# Designing a minibinder for dihydroneopterin aldolase

The target is dihydroneopterin aldolase: MTGISPMLQAAMMLGLREWGTIRLEALVRQVDIGVHDHEKGKTQPLRFDIEVLVESNDAEDSIDDVLDYEYLEHSVDSALAFSRAELQETIARRILDSVMTPKSALAARVSLTKLDVMGFDSQLGCTLVRMPKSE

The starting binder, and first reference, is: SALEAMKYMVRTTLELPGPGGRLSVEAPPSNAGRAYPLLQKMARKAPPEEREEMLRRVEEFRRQLERVEERMRREQ

The two are predicted to dock like this:
Amino acid sequence: MTGISPMLQAAMMLGLREWGTIRLEALVRQVDIGVHDHEKGKTQPLRFDIEVLVESNDAEDSIDDVLDYEYLEHSVDSALAFSRAELQETIARRILDSVMTPKSALAARVSLTKLDVMGFDSQLGCTLVRMPKSE
Amino acid sequence: SALEAMKYMVRTTLELPGPGGRLSVEAPPSNAGRAYPLLQKMARKAPPEEREEMLRRVEEFRRQLERVEERMRREQ
Repeated sequence: MTGISPMLQAAMMLGLREWGTIRLEALVRQVDIGVHDHEKGKTQPLRFDIEVLVESNDAEDSIDDVLDYEYLEHSVDSALAFSRAELQETIARRILDSVMTPKSALAARVSLTKLDVMGFDSQLGCTLVRMPKSE
Repeated sequence: SALEAMKYMVRTTLELPGPGGRLSVEAPPSNAGRAYPLLQKMARKAPPEEREEMLRRVEEFRRQLERVEERMRREQ
């Protein structure tokens, strides 16, 4: 059982004195995804949740780089527009790479959840976390 | 330390226009002070139906920032 969120854990690993998080939650898009025949050729609702750890320090405009929600929403839309993916992990990885591009983004969590599931899909959700390197 | 920063976190959640979900910011006073004008700019761009509520939330964030800064000064 984890008692510490991944973003707090990352902040502790880095020894940060000041830090913040920016979250985009419950973004929903209609996505053509899935490996099963019944999924191909139609869209289904997919929920996105993104959390980014942002360092605060006087020498950088760190929060400015990731504060704008259009940046996070754009990361999702760009990942979806690139090509059809069979796996949620593929889309999650694309989003994660994009949101970690700004220097001020020190760690991130991306979670995808299929919303229109009758309880029997083996790929109900996917979460990827990018932790900072130890230094 | 990061745990010490949690004592003085300033927070807001904005409901985004349309199917945009929610944006949440949680930051210490220095980041929150820099975030406020950006959040205000974002709220001013919102459609008229959502603009007043978003601006209200951003102003509450500013007031929370002021209260947290005062508490920090008292507790030093």

All structures and effects on binding described here are computed, and none has been tested by experiment.

1. What do the binder substitutions A2F in helix 1 and S30N in helix 2 do together? Predicted affinity is far lower. In the reference, A2 nestles against target A11, M12 and W19, while S30 hydrogen-bonds to target E18 and S56. The variant cannot be placed reliably. Phenylalanine may be too bulky for alanine's niche, but either substitution could be responsible.

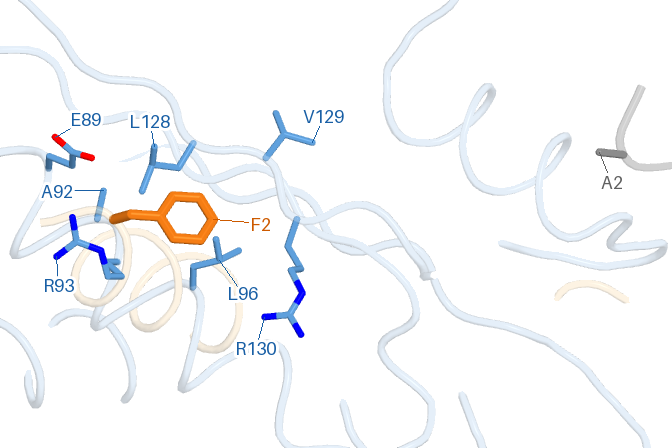
A2F is overlaid on the earlier design's pose, with the old side chain gray, the new one orange and target residues, including E89, R93 and L96, blue. Only one of the repeated predictions is pictured each time, with dashes for its possible hydrogen bonds; only those that persist from model to model count as bonds in the text.

2. How does A2R fare with R34S in helix 2? The pair is predicted to be very harmful. A long, charged side chain replaces alanine at a hydrophobic spot, and serine probably cannot reach the backbone of target N57 and E60, to which R34 hydrogen-bonds. No dependable pose emerges, and the two effects cannot be separated.

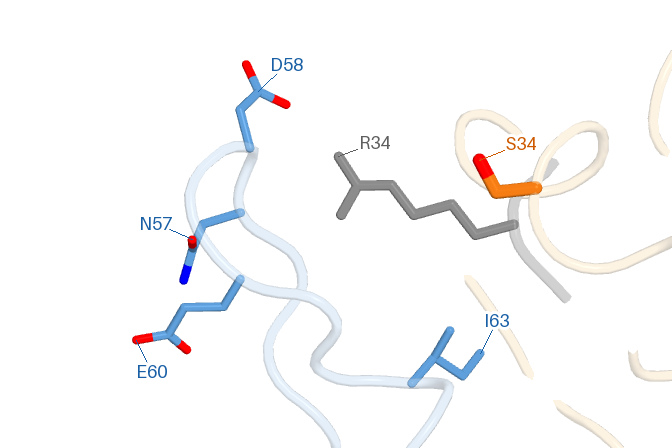
R34S is overlaid on the earlier design's pose beside target N57, D58, E60 and I63.

3. What about R34G alone? This is a much poorer predicted binder, with an uncertain position on the target. Glycine has no side chain to replace arginine's hydrogen bonds, and its flexibility may also loosen helix 2.

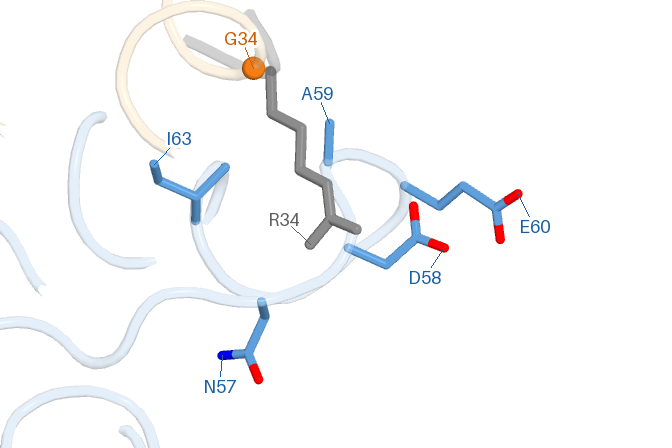
R34G is shown with target N57, D58, A59, E60 and I63.

4. What follows from pairing A2S with L3K in helix 1? They are predicted to impair binding severely. The reference's L3 rests on target L8 and M12, beside the A2 niche. Both substitutions bring polar groups to this hydrophobic patch, a plausible mismatch, though there is no trustworthy pose to confirm it.

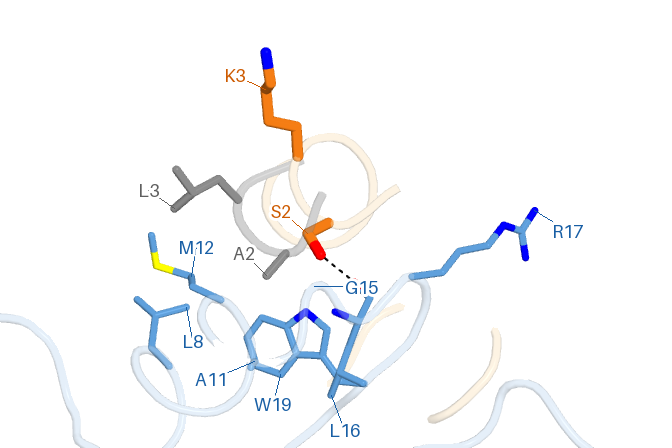
A2S and L3K appear with target residues including L8, A11, M12 and W19.

5. How does the loop substitution L16E compare? Predicted affinity is much lower. Binder L16 lies against target Y69, whereas the variant has no well-defined placement. A charged carboxylate is probably a poor replacement for leucine against an aromatic ring.

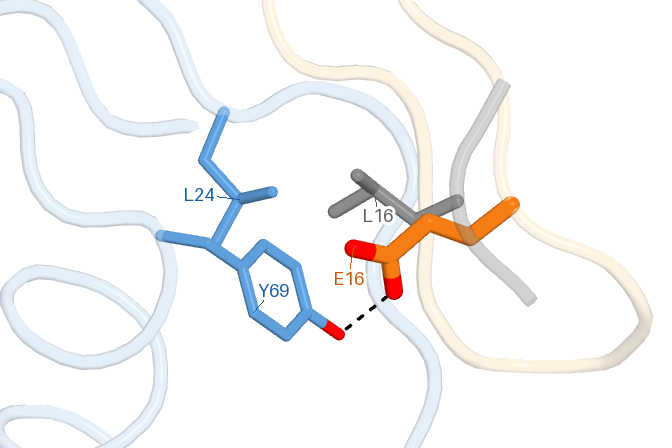
L16E is shown with target L24 and Y69.

6. What is the effect of S24V in strand 2? It is predicted to be harmless, with no clear gain, so the reference stays. Valine keeps serine's backbone hydrogen bond and packing with target R23 and adds contact with target E25. Binder L23, however, loses contact with target Y69, which may offset the addition.

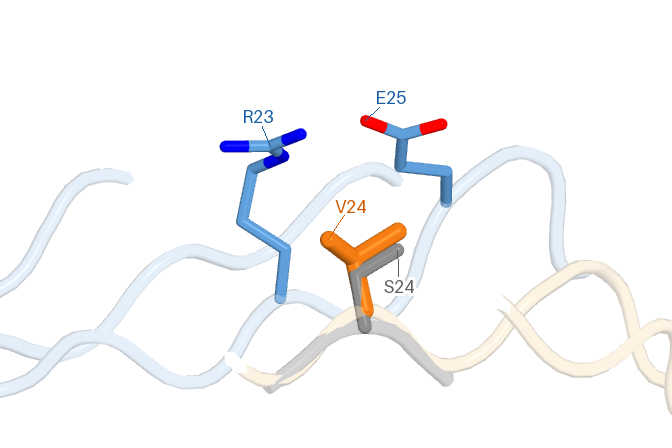
S24V appears beside target R23 and E25.

7. How does M9I, in a binder loop, turn out? The variant is a poorer predicted binder. M9 leans on target W19, and the shorter, branched isoleucine may fit that ring less well than flexible methionine. The modeled complex is too uncertain to show its contacts.

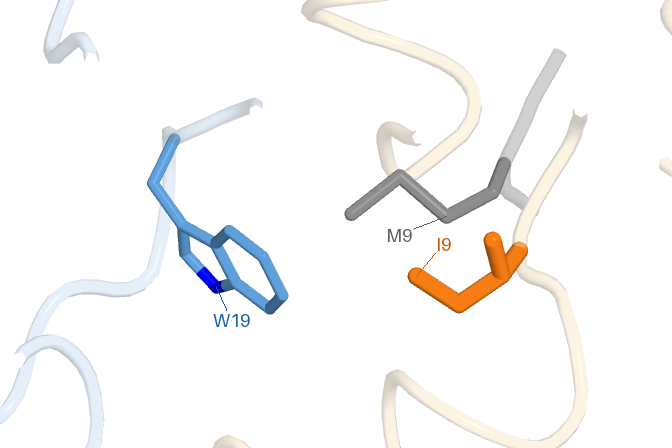
M9I is shown with target W19.

8. What if A2S comes with L39V in helix 2? The combination is predicted to be very harmful and yields no reliable pose. L39 has no steady target contact in the reference. Since round 4 also contains A2S, suspicion falls on a hydroxyl in alanine's hydrophobic niche, but valine could also weaken helix 2.

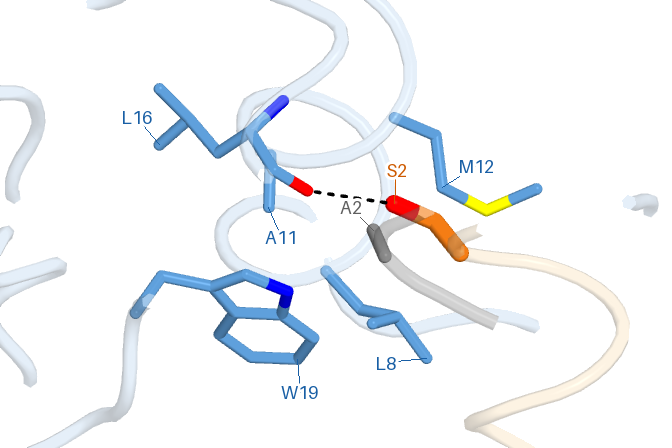
A2S appears among target L8, A11, M12, L16 and W19.

9. What does A27I do in strand 2? Predicted affinity is about the same. Alanine only grazes target W19 and G20, while isoleucine makes firmer contact with G20. That contact brings no evident benefit, and the starting design remains the reference.

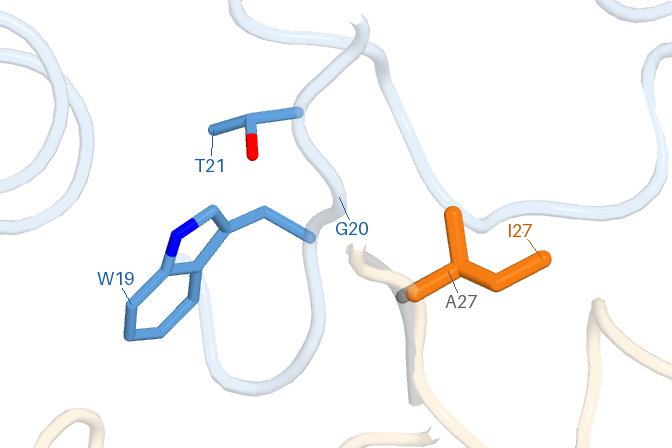
A27I is shown with target W19, G20 and T21.

10. What does A27L do at the same position? It is predicted to improve binding greatly, giving a new reference. Leucine brushes a wider area than alanine: target G20, T21, I22, V54 and I63. Binder V25 gains packing against target I22, while binder A35 loses it against target L67. Given isoleucine's result, shape seems to matter more than bulk, although these light contacts do not fully explain so large a gain.

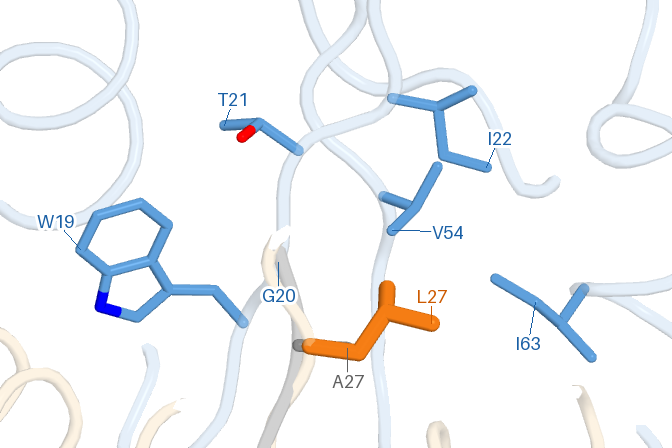
A27L appears among target W19, G20, T21, I22, V54 and I63.

11. With A27L in place, what comes of E15P in strand 1 and G21L in a loop? Predicted affinity is higher, and both join the reference. Binder G21 merely skims target E25, A26 and L27, whereas leucine settles against target L24 and L27. Position 15 makes no steady contact before or after. Binder R22 gains packing with target E25, and binder N31 loses a hydrogen bond to target S56. Leucine's hydrophobic contact is the likelier cause, but neither substitution is tested alone.

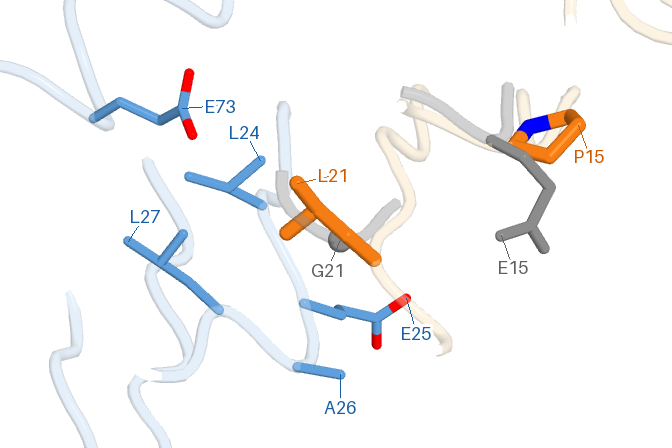
G21L and E15P are shown with target L24, E25, A26, L27 and E73.

12. How do S24E in strand 2 and Q64E in helix 3 perform? They are predicted to impair binding and are dropped. E24 adds a salt bridge to target R23, but trades serine's hydrogen bond to target E25 for a close approach of like charges. Binder V25 also loses contact with target I22, though binder L27, S30 and R34 gain contacts. Repulsion may outweigh these gains. Position 64 has no steady contact either way, yet its contribution cannot be excluded.

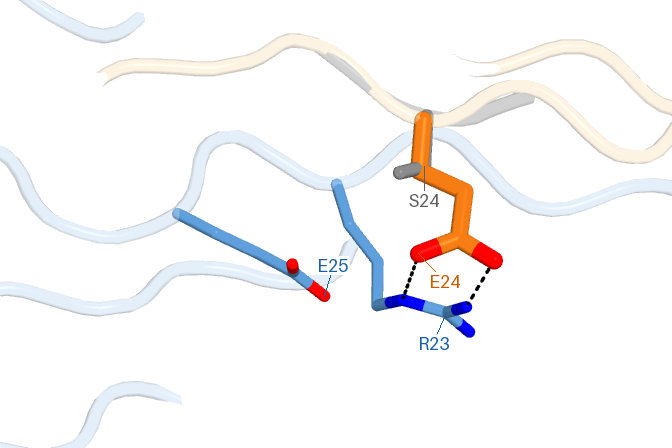
S24E appears beside target R23 and E25.

13. What happens with R34Q in helix 2? Predicted affinity is essentially unchanged, and the reference keeps arginine. R34 now forms a salt bridge with target D64; glutamine instead hydrogen-bonds to target S62, while binder S30 gains a hydrogen bond to target E18. Alongside round 3, on an earlier reference, this suggests that a long, polar, helix-friendly residue suffices without the charge.

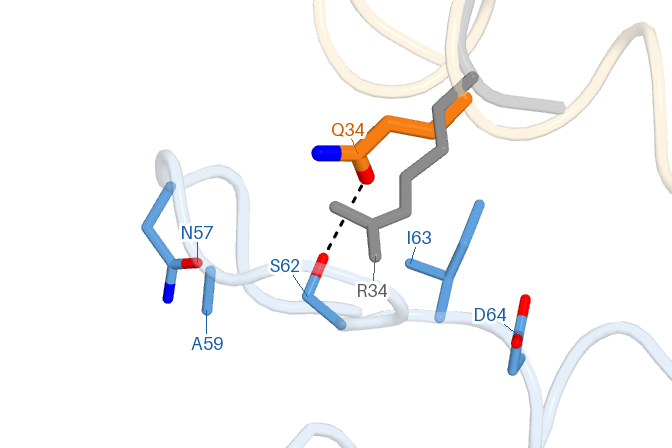
R34Q is shown with target N57, A59, S62, I63 and D64.

14. Where do P19W in a loop and A35L in helix 2 lead? They give a far poorer predicted binder. Tryptophan, like proline, hardly reaches target A26. Position 35 goes from light contact with target I63 and L67 to packing against L67, which binder L27 also now meets. Meanwhile binder P28, L38 and L39 lose their contacts with target W19, D64 and L67, respectively. Leucine may wedge the helix away, or losing proline may loosen the loop.

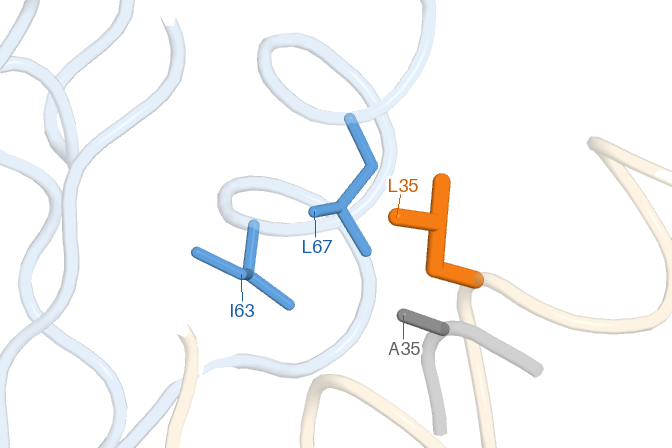
A35L appears beside target I63 and L67.

15. How does N31V in helix 2 fare? It is predicted to be harmless but offers no advantage and is not kept. N31 hydrogen-bonds to the backbone of target E55 and N57 and rests against S56 and I63; valine retains only the S56 contact. Binder R34 and L39 also lose contacts, while S30 gains a hydrogen bond to target E18. The contacts do not explain why these losses cost so little.

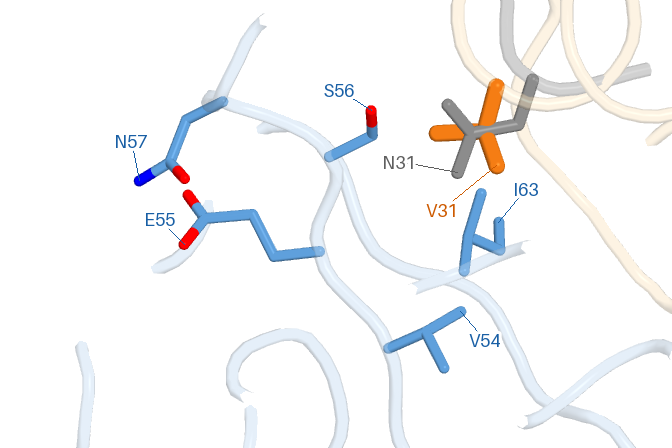
N31V is shown with target V54, E55, S56, N57 and I63.

16. What does the loop substitution L16D bring? Predicted affinity is far lower. Leucine's contact with target Y69 gives way to a complex that cannot be modeled with confidence. As with glutamate in round 5, an acidic side chain appears ill suited to this aromatic surface.

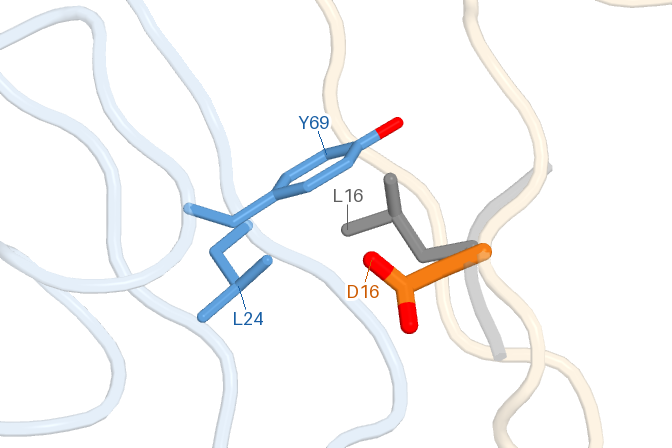
L16D appears with target L24 and Y69.

The best design comes from round 11, carries E15P, G21L and A27L, and is a far better predicted binder than the start: SALEAMKYMVRTTLPLPGPGLRLSVELPPSNAGRAYPLLQKMARKAPPEEREEMLRRVEEFRRQLERVEERMRREQ

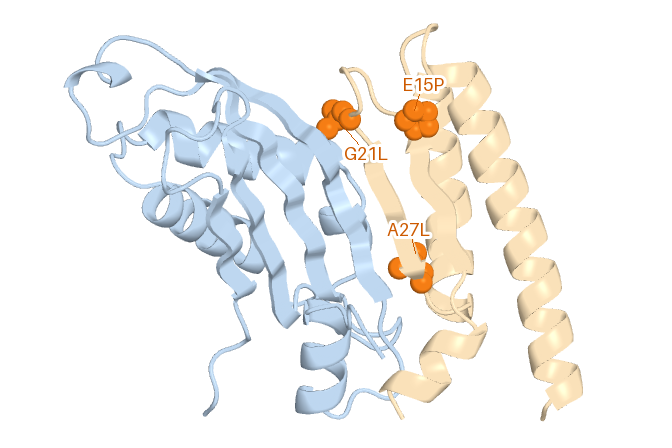
The final complex shows the target in pale blue and the binder in pale orange, with side chains that differ from the start as orange spheres.

The predictions favor a binder that pairs a strand with the target and surrounds it with well-fitted hydrophobic side chains. Binder R22, S24 and E26 make backbone hydrogen bonds to target E25, R23 and T21, respectively, with R22 and E26 adding salt bridges. Small A2 and nonpolar L3, M6 and M9 cover the target patch around L8, M12 and W19. Binder L16, L23 and M42 meet target Y69, while binder L38 and L39 cover target L67.

Leucine is the preferred residue tried at binder position 27, and leucine at 21 is favored together with proline at 15. There is more latitude at 24 (serine or valine), 31 (asparagine or valine) and 34 (arginine or glutamine). The predictions argue against acidic residues at 16, isoleucine at 9 and glycine at 34. With less certainty, because the substitutions come in pairs, they also discourage bulk or polarity at 2, lysine at 3, glutamate at 24, and tryptophan at 19 combined with leucine at 35.